The target is a GIY-YIG domain-containing protein from Halanaerobium saccharolyticum.

Target sequence: MNTIKIGNKTFEEWQEQWIEIGEYKNIDFSKYNKNIGIYKIILDKKVVYIGRATEYDNGGFRKRLSDYTRKSESARSYNSGKKLKQNIKNADIEIIIVGNDLAAVEITKRLEHLMIAIHWPKWNRN

Starting nanobody, numbered sequentially: DVQLQASGGGSVQAGGSLRLSCVASQNIEEIILAGWYRQVPGSQRERVALILDLQIKYAGSVEGRFTISRDNAKNSIYLQMNNLKPEDSAVYYCRAFDLPFYWGQGTQVTVSS

The predicted pose of the binder on its target:
């Protein structure tokens, strides 16, 4: 049994918290304006990228995820950003909502690192 | 702030063994997740082995031949590599996932036929 906790949950308990929120182009991101946590981007049933939203006072998941479709934003400054911009409209999105405050930011950063290590998504391998 | 330094690479013939070491700069018991990765020039890094507390995962290509372990008394994480094959040749990196992303140097393993 894994006894190490991140916040109030073990890593395995966090793995059970993934919520399918649908295909990117169909998501109403305004529902997540103050929520922070981690997200995974899924193409062809494979996790291709994991990222985090940590700005609970500045749009949270809404701002972070909607930035992939903004032409003037530099989220696409390297290969992974370009690939995400090109492919994200038809991708399935899952999230873990960690919270909406400063304490949740540190948990979110740890979870992002651990989930990237476990899933090893092809576009996080820089 | 934990830093991990990989060492123990070298040249061996196919069928041989090597033991890689990864020494932490502070108490390794504070690390939730650590692992070994490898990279051949021109390719993406491949995940080789992970250790999360007592849970261990291996890449299919090395399962049964490689063993990851943790030694808290020596503040180290090891990768025992047995029955080495030429396709295991790569630069091997160790990493703790509580730390900022930086791969550092790594240690070269070369397996000749």
């Amino acid at each position: 049994m894994n006894t190490i906790k991140i916040g109030n949950k073990t890593f395995e308990e966090w793995q059970e918290q993934w919520i399918e929120i649908g295909e990117y182009k169909n998501i109403d991101f305004s529902k997540y304006n103050k929520n922070i946590g981690i997200y995974k981007i899924i193409l062809d049933k494979k996790v291709v990228y994991i990222g985090r939203a940590t700005e609970y006072d500045n749009g949270g998941f809404r701002k972070r995820l909607s930035d992939y479709t903004r032409k003037s934003e530099s989220a696409r400054s390297y290969n992974s950003g370009k690939k995400l911009k090109q492919n994200i409209k038809n991708a399935d999105i899952e999230i873990i909502i960690v919270g909406n405050d400063l304490a949740a930011v540190e948990i979110t950063k740890r979870l992002e690192h651990l989930m990237i290590a476990i899933h090893w998504p092809k576009w996080n391998r820089n | 702030d934990v830093q991990l330094q990989a060492s123990g690479g070298g040249s061996v013939q196919a069928g041989g063994s090597l033991r890689l070491s990864c020494v932490a700069s502070q108490n390794i018991e504070e690390i939730i997740l650590a692992g070994w990765y490898r990279q051949v020039p021109g390719s993406q890094r491949e995940r080789v082995a992970l250790i999360l507390d007592l849970q261990i995962k291996y890449a299919g290509s090395v399962e049964g031949r490689f063993t990851i372990s943790r030694d808290n008394a020596k503040n180290s994480i090891y990768l025992q590599m047995n029955n080495l094959k030429p396709e295991d040749s790569a630069v091997y990196y160790c990493r703790a996932f509580d730390l900022p992303f930086y791969w550092g140097q790594g240690t070269q393993v070369t397996v000749s036929s």

All structures and binding changes here are computed predictions, not observations.

## Candidate 1

Is the nanobody predicted to bind any differently with D53W+D98Y+F101L than as it starts, our first baseline? Yes, more weakly. Binder D53 in CDR2 only brushes target M1, N2 and T3, while D98 and F101 in CDR3 graze the target's R110–L114 stretch. The variant has no reliable pose, and such faint original contacts do not explain why.

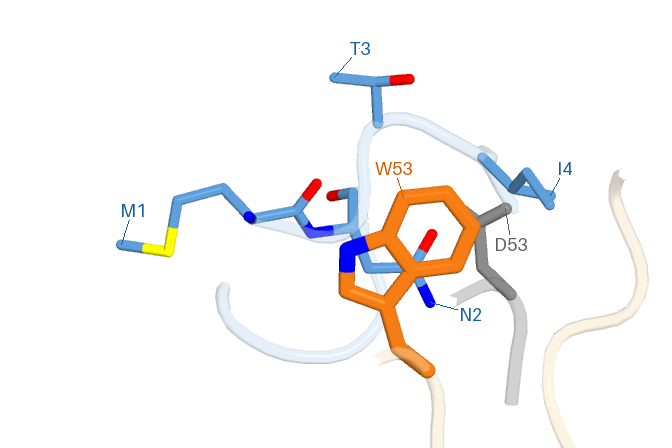
D53W beside target M1, N2, T3 and I4, with the old side chain gray, the new one orange and target residues blue. These views use one predicted model apiece and draw its polar contacts as dashes; some don't hold up in repeat predictions, and the text doesn't count them.

## Candidate 2

Is complex formation favoured or disfavoured by I32P+L50K? Disfavoured, the model predicts, and the binder cannot be placed with confidence. Its I32 in CDR1 rests on target I4 and I6, and L50 in CDR2 on target I118. Proline may distort the loop, while lysine may bring charge to a greasy contact.

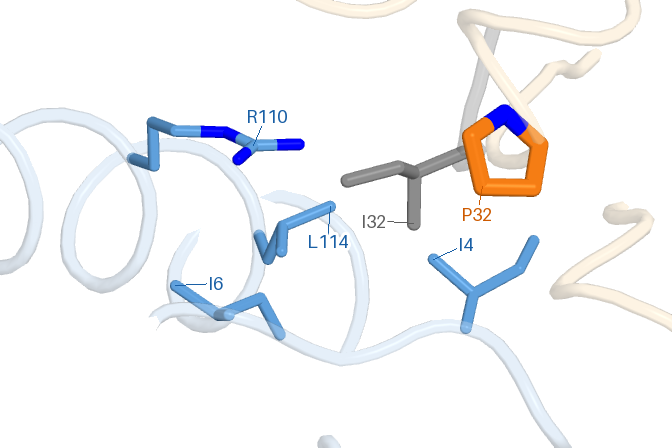
I32P laid onto the baseline pose, near target I4, I6, R110 and L114.

## Candidate 3

Does L33R+D53E+F101S lose or gain predicted affinity? It loses affinity, and its docking is uncertain. Binder L33 in CDR1 lies against target L114 and A117, whereas the other edited positions touch only lightly. Arginine on that nonpolar surface is a plausible cause, though not an isolated one.

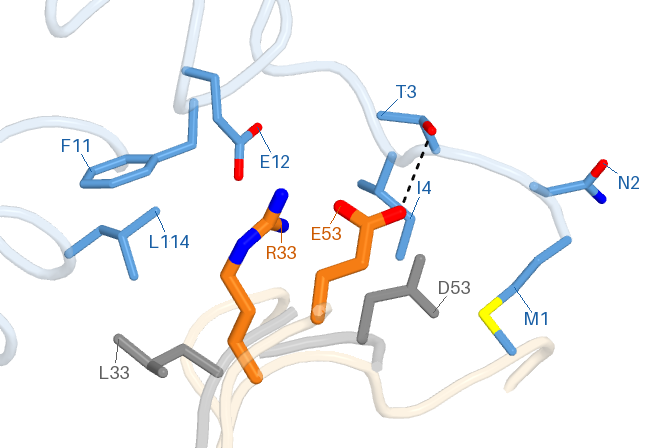
L33R and D53E near target M1–I4, F11, E12 and L114.

## Candidate 4

What does I32Y+F97L+F101S do to predicted binding? Nothing notable, so the baseline stays. Binder Y32 keeps target I4 and trades I6 for L114. In CDR3, L97 gives up the phenylalanine's contact with target A117 and skims H113, as S101 does. Neither original ring seems indispensable.

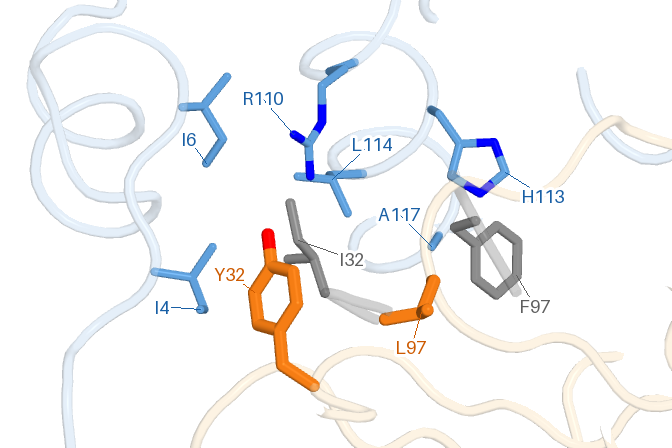
I32Y and F97L among target I4, I6, R110, H113, L114 and A117.

## Candidate 5

True or false: L33V+L50R+L52R boosts predicted affinity. False; it goes down, and no dependable pose emerges. These binder leucines cover a hydrophobic patch of target F11, L114, A117 and I118. Shortening one and making the others charged probably spoils that cover.

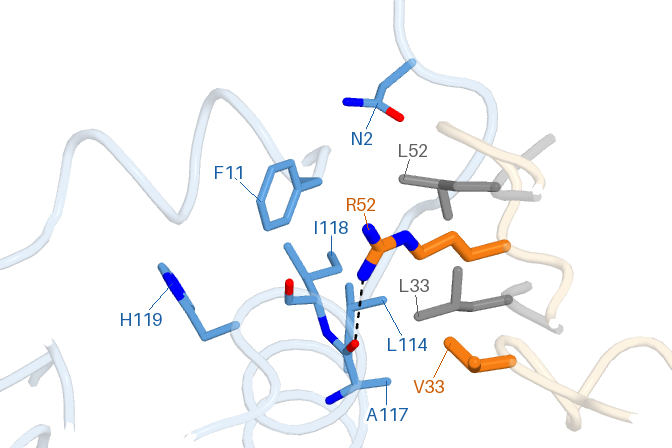
L52R and L33V near target F11, L114, A117 and I118.

## Candidate 6

Would L33R+D98S+L99P bind any differently from the baseline? Yes, more weakly by prediction, with its placement unresolved. Arginine again replaces the binder leucine facing target L114 and A117. D98 and L99 make only glancing contact, but proline could also reshape CDR3.

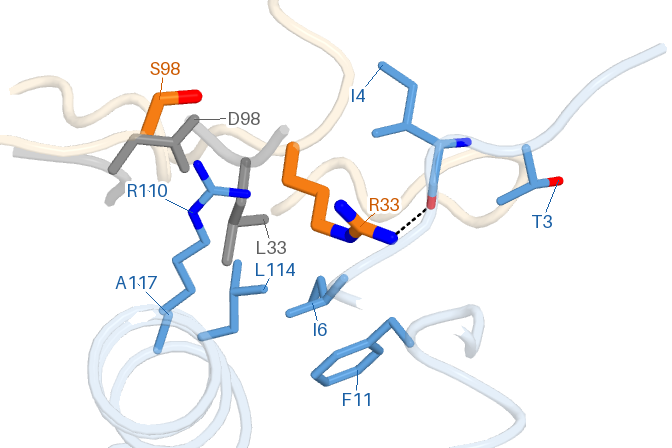
L33R and D98S near target I4, F11, R110, L114 and A117.

## Candidate 7

Does I31F+F101D favour or disfavour the modelled complex? It strongly favours it, and becomes the baseline. Where binder F101 grazes target H113, D101 lies against it and forms a hydrogen bond, as suits a carboxylate beside histidine. F31 in CDR1 just reaches target I4. Binder L50, L52 and D53 gain target A117, L114 and F11 respectively, although L33 leaves A117 and framework Q44 loses its contacts. The new bond is a likely contributor, but neither edit is tested alone.

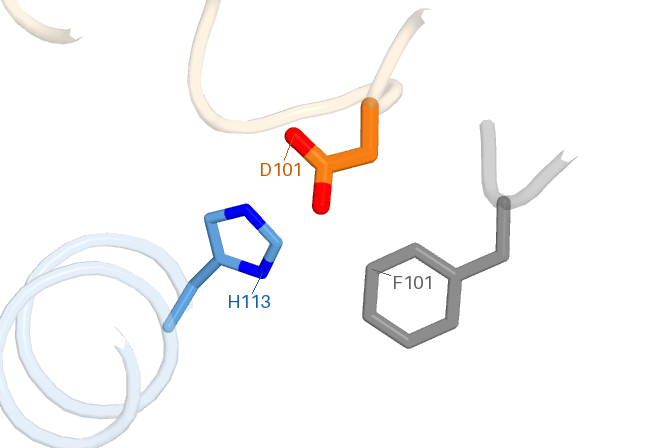
F101D at target H113, with the old binder laid onto the new pose.

## Candidate 8

Is predicted affinity lost or gained with L50Q+L52I+L54F? Much is lost, and the pose becomes doubtful. Binder L50 and L52 now span target F11, L114, A117 and I118, while L54 hardly meets E12. Glutamine adds polarity and isoleucine branches closer to the backbone, so either could disturb the fit.

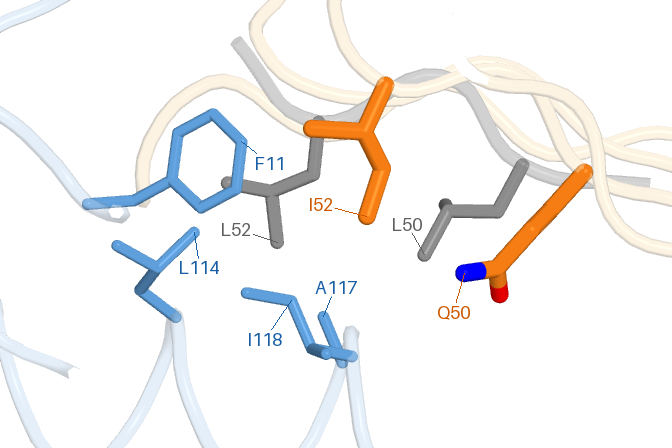
L52I and L50Q facing target F11, L114, A117 and I118.

## Candidate 9

What does L33R+L52V+L99R do to binding? It weakens predicted binding greatly, leaving no trustworthy pose. Binder L33 and L52 both lean on target L114, and L99 on R110 and H113. Besides thinning the hydrophobic contact, these edits may set arginine against the target's own positive charge.

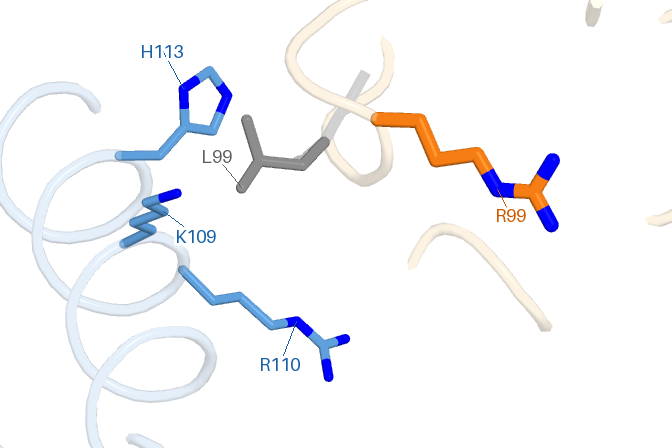
L99R laid onto the baseline pose, beside target K109, R110 and H113.

## Candidate 10

True or false: E30K+F31N+L33D raises predicted affinity. False; it falls sharply, and the model cannot settle on a complex. Binder E30 and F31 only skim target I4, so suspicion falls on L33D, which would put a carboxylate against target L114.

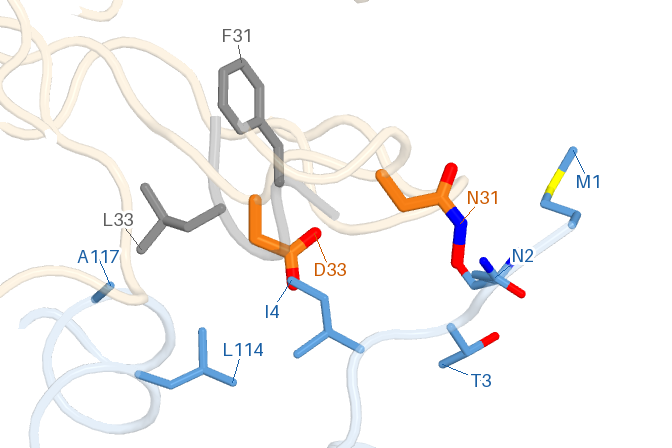
L33D and F31N near target M1–I4, L114 and A117.

## Candidate 11

Would L33M+L52T+F97H change how the nanobody binds? Yes, it is predicted to bind far more weakly, with no clear placement. Methionine keeps binder position 33 nonpolar, and F97 has little contact to lose. Small, polar threonine may be a poor replacement for L52 on target F11, L114 and I118.

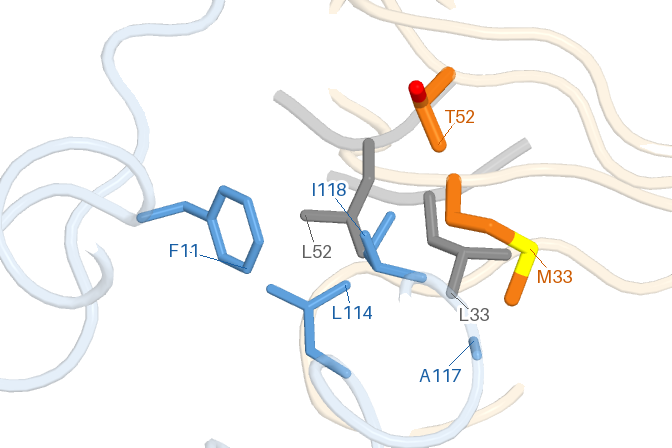
L52T and L33M facing target F11, L114, A117 and I118.

## Candidate 12

Is complex formation favoured or disfavoured by I32Y+L33F+F97I? Favoured in the prediction, making this the baseline. Binder F33 keeps target L114 and extends to I4 and F11, while Y32 retains I4 but leaves L114. I97 meets target A117 and bonds through its backbone to R110. Binder D53 gains hydrogen bonds to target T3 and the I4 backbone, though L50 and L52 shed some packing. Since I32Y also appears in the neutral candidate 4, the larger hydrophobic reach of F33 or the new seating of I97 seems likelier to matter.

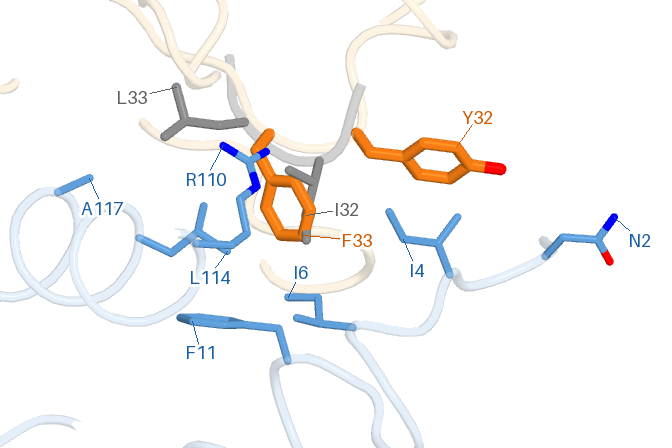
L33F and I32Y among target I4, I6, F11, R110, L114 and A117.

## Candidate 13

Does E30A+D53N+L54R lose or gain affinity? It gains predicted affinity and is carried forward as the baseline. Binder N53 gives up the hydrogen bond to target T3, keeps the one to the I4 backbone and adds one to E12. An amide can donate to that glutamate, which aspartate would tend to repel. R54 keeps target M1 but leaves T3, and position 30 has no stable contact either way. Binder E29 also gains packing on target I4. N53 offers the clearest explanation, though the credit cannot be divided.

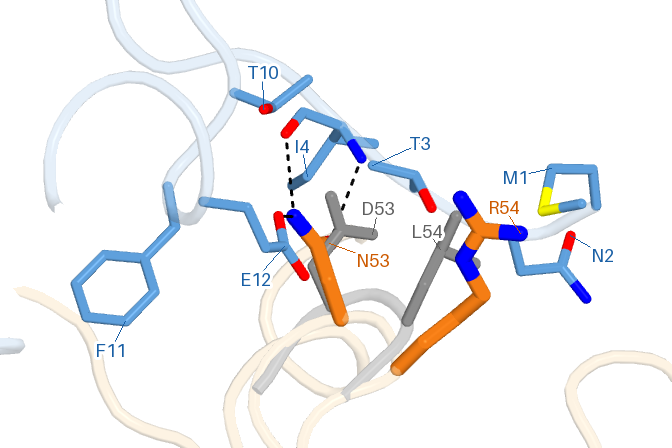
D53N and L54R beside target M1–I4, T10, F11 and E12.

## Candidate 14

What does Y32R+N53Q+R54G do to predicted binding? It weakens it. Binder R32 bonds to the target's N2 backbone but loses T3, and G54 no longer reaches M1. Q53 still touches target T3 yet drops the bonds to I4 and E12, suggesting that the amide's length matters. Binder E29 and F33 also slip off target I4.

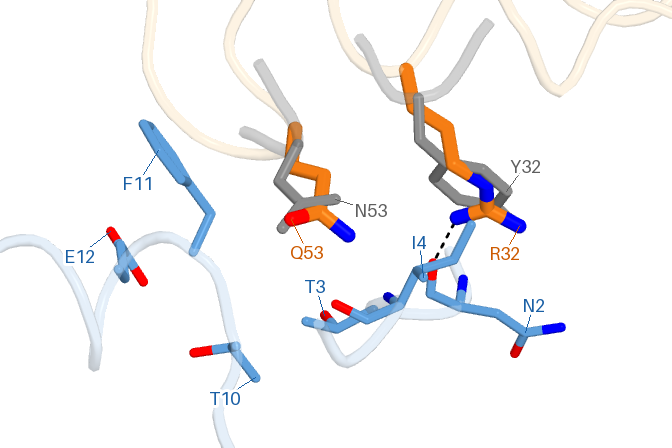
N53Q and Y32R beside target N2–I4 and T10–E12.

## Candidate 15

True or false: F33E+K57F+D98L improves predicted affinity. False; it drops steeply, and no convincing pose remains. In the baseline, binder F33 nestles among target I4, I6, R110 and L114, and D98 forms a salt bridge with R110. The edits make that ring a charge and remove the bridging carboxylate, both probably costly. K57 in CDR2 merely grazes target I118.

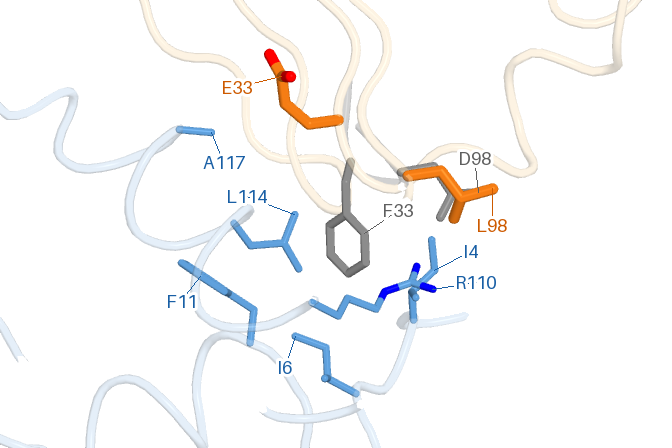
F33E and D98L near target I4, I6, F11, R110, L114 and A117.

## Candidate 16

Would N53H+R54Y+L99F bind any differently from the baseline? Yes, far more weakly, the model predicts. Binder H53 still bonds to target E12 but loses T3 and the I4 backbone. Y54 leaves target M1, F99 leaves K109 and H113, and binder Q55 loses its bond to target Q15. The rings apparently fit these sites poorly, and keeping E12 is not enough.

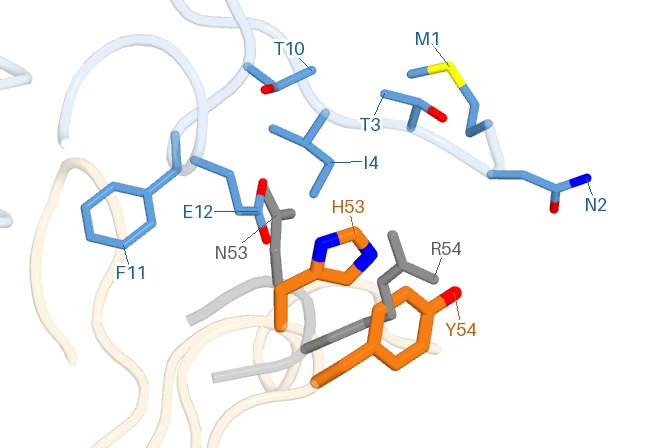
N53H and R54Y beside target M1–I4 and T10–E12.

## Candidate 17

Does E29G+Y32F+L50I favour or disfavour the predicted complex? Neither, and the baseline stands. Binder F32 covers target N2, T3 and I4 as tyrosine does, so the hydroxyl looks dispensable. G29 loses target I4, I50 keeps A117 but not I118, and R54 leaves M1, all at little apparent net cost.

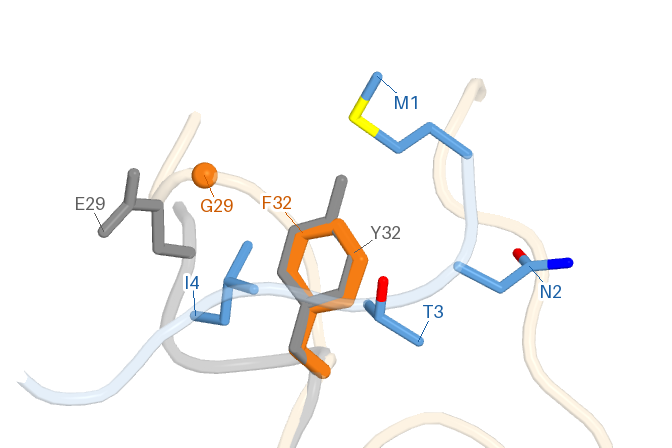
Y32F and E29G beside target M1–I4.

## Candidate 18

Does Q55S+I97V lose or gain predicted affinity? It loses a great deal. Binder S55 in CDR2 lacks glutamine's hydrogen bond to target Q15. V97 only brushes target H113 and L114, and its backbone no longer bonds to R110. Binder F33 and N53 also lose target I4, though K57 gains I118. Shortening these side chains seems to loosen the wider interface.

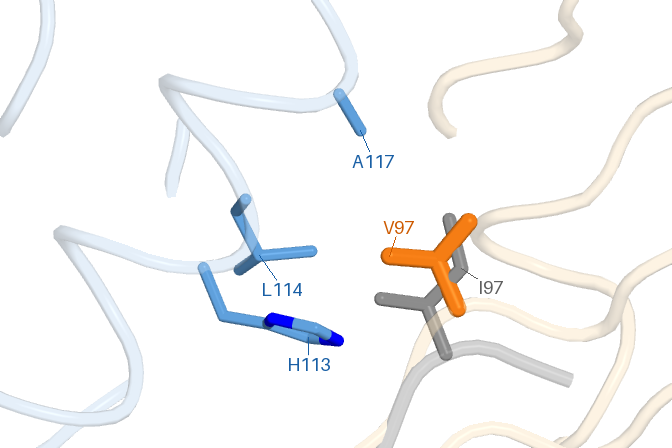
I97V facing target H113, L114 and A117.

## Candidate 19

What does L50H+L52V+N53V do to binding? It greatly weakens predicted binding, and the pose shifts. Binder H50 keeps target I118 but loses A117, while V52 retains F11 and I118. V53 has no polar side chain to replace asparagine's bonds to target I4 and E12. Binder F33 moves from target I4 toward A117 and I118, perhaps because CDR2 has lost its anchor.

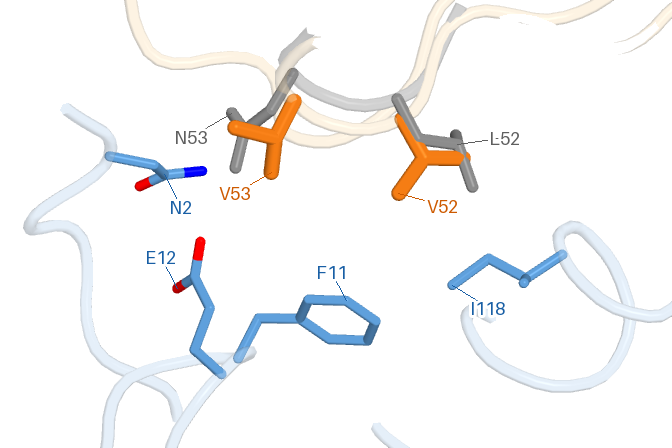
N53V and L52V near target N2, F11, E12 and I118, with the old binder laid onto the new pose.

## What the target wants

The best design is candidate 13, carrying E30A+I31F+I32Y+L33F+D53N+L54R+F97I+F101D. It is predicted to bind far better than the start, with a confidently modelled interface.

Its sequence: DVQLQASGGGSVQAGGSLRLSCVASQNIEAFYFAGWYRQVPGSQRERVALILNRQIKYAGSVEGRFTISRDNAKNSIYLQMNNLKPEDSAVYYCRAIDLPDYWGQGTQVTVSS

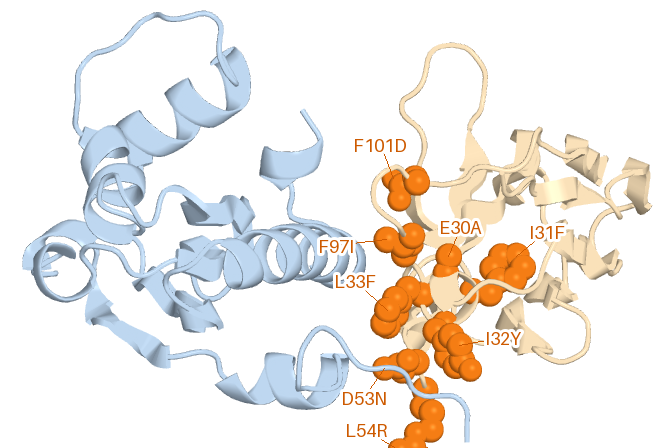
The final complex, with the target pale blue, the binder pale orange and side chains that differ from the start as orange spheres.

The predictions favour a hydrophobic centre edged by hydrogen bonds, although edits always come in groups, so single-position preferences are inferred. Binder F33 covers target I4, I6 and L114, while L50 and L52 cover F11, A117 and I118. Isoleucine appears tolerated at 50, and either tyrosine or phenylalanine at 32. Framework Y37 and R47 rest on target W120.

At the edges, the model prefers binder asparagine at 53 for the target's I4 backbone and E12, and glutamine at 55 for Q15. In CDR3 it favours I97 and L99 against the target's K109–L114 stretch, with aspartates at 98 and 101 to meet R110 and H113.

The predictions argue against charged or polar side chains at binder 33, 50 and 52, bulky rings at 53, and shortening 55 and 97 together.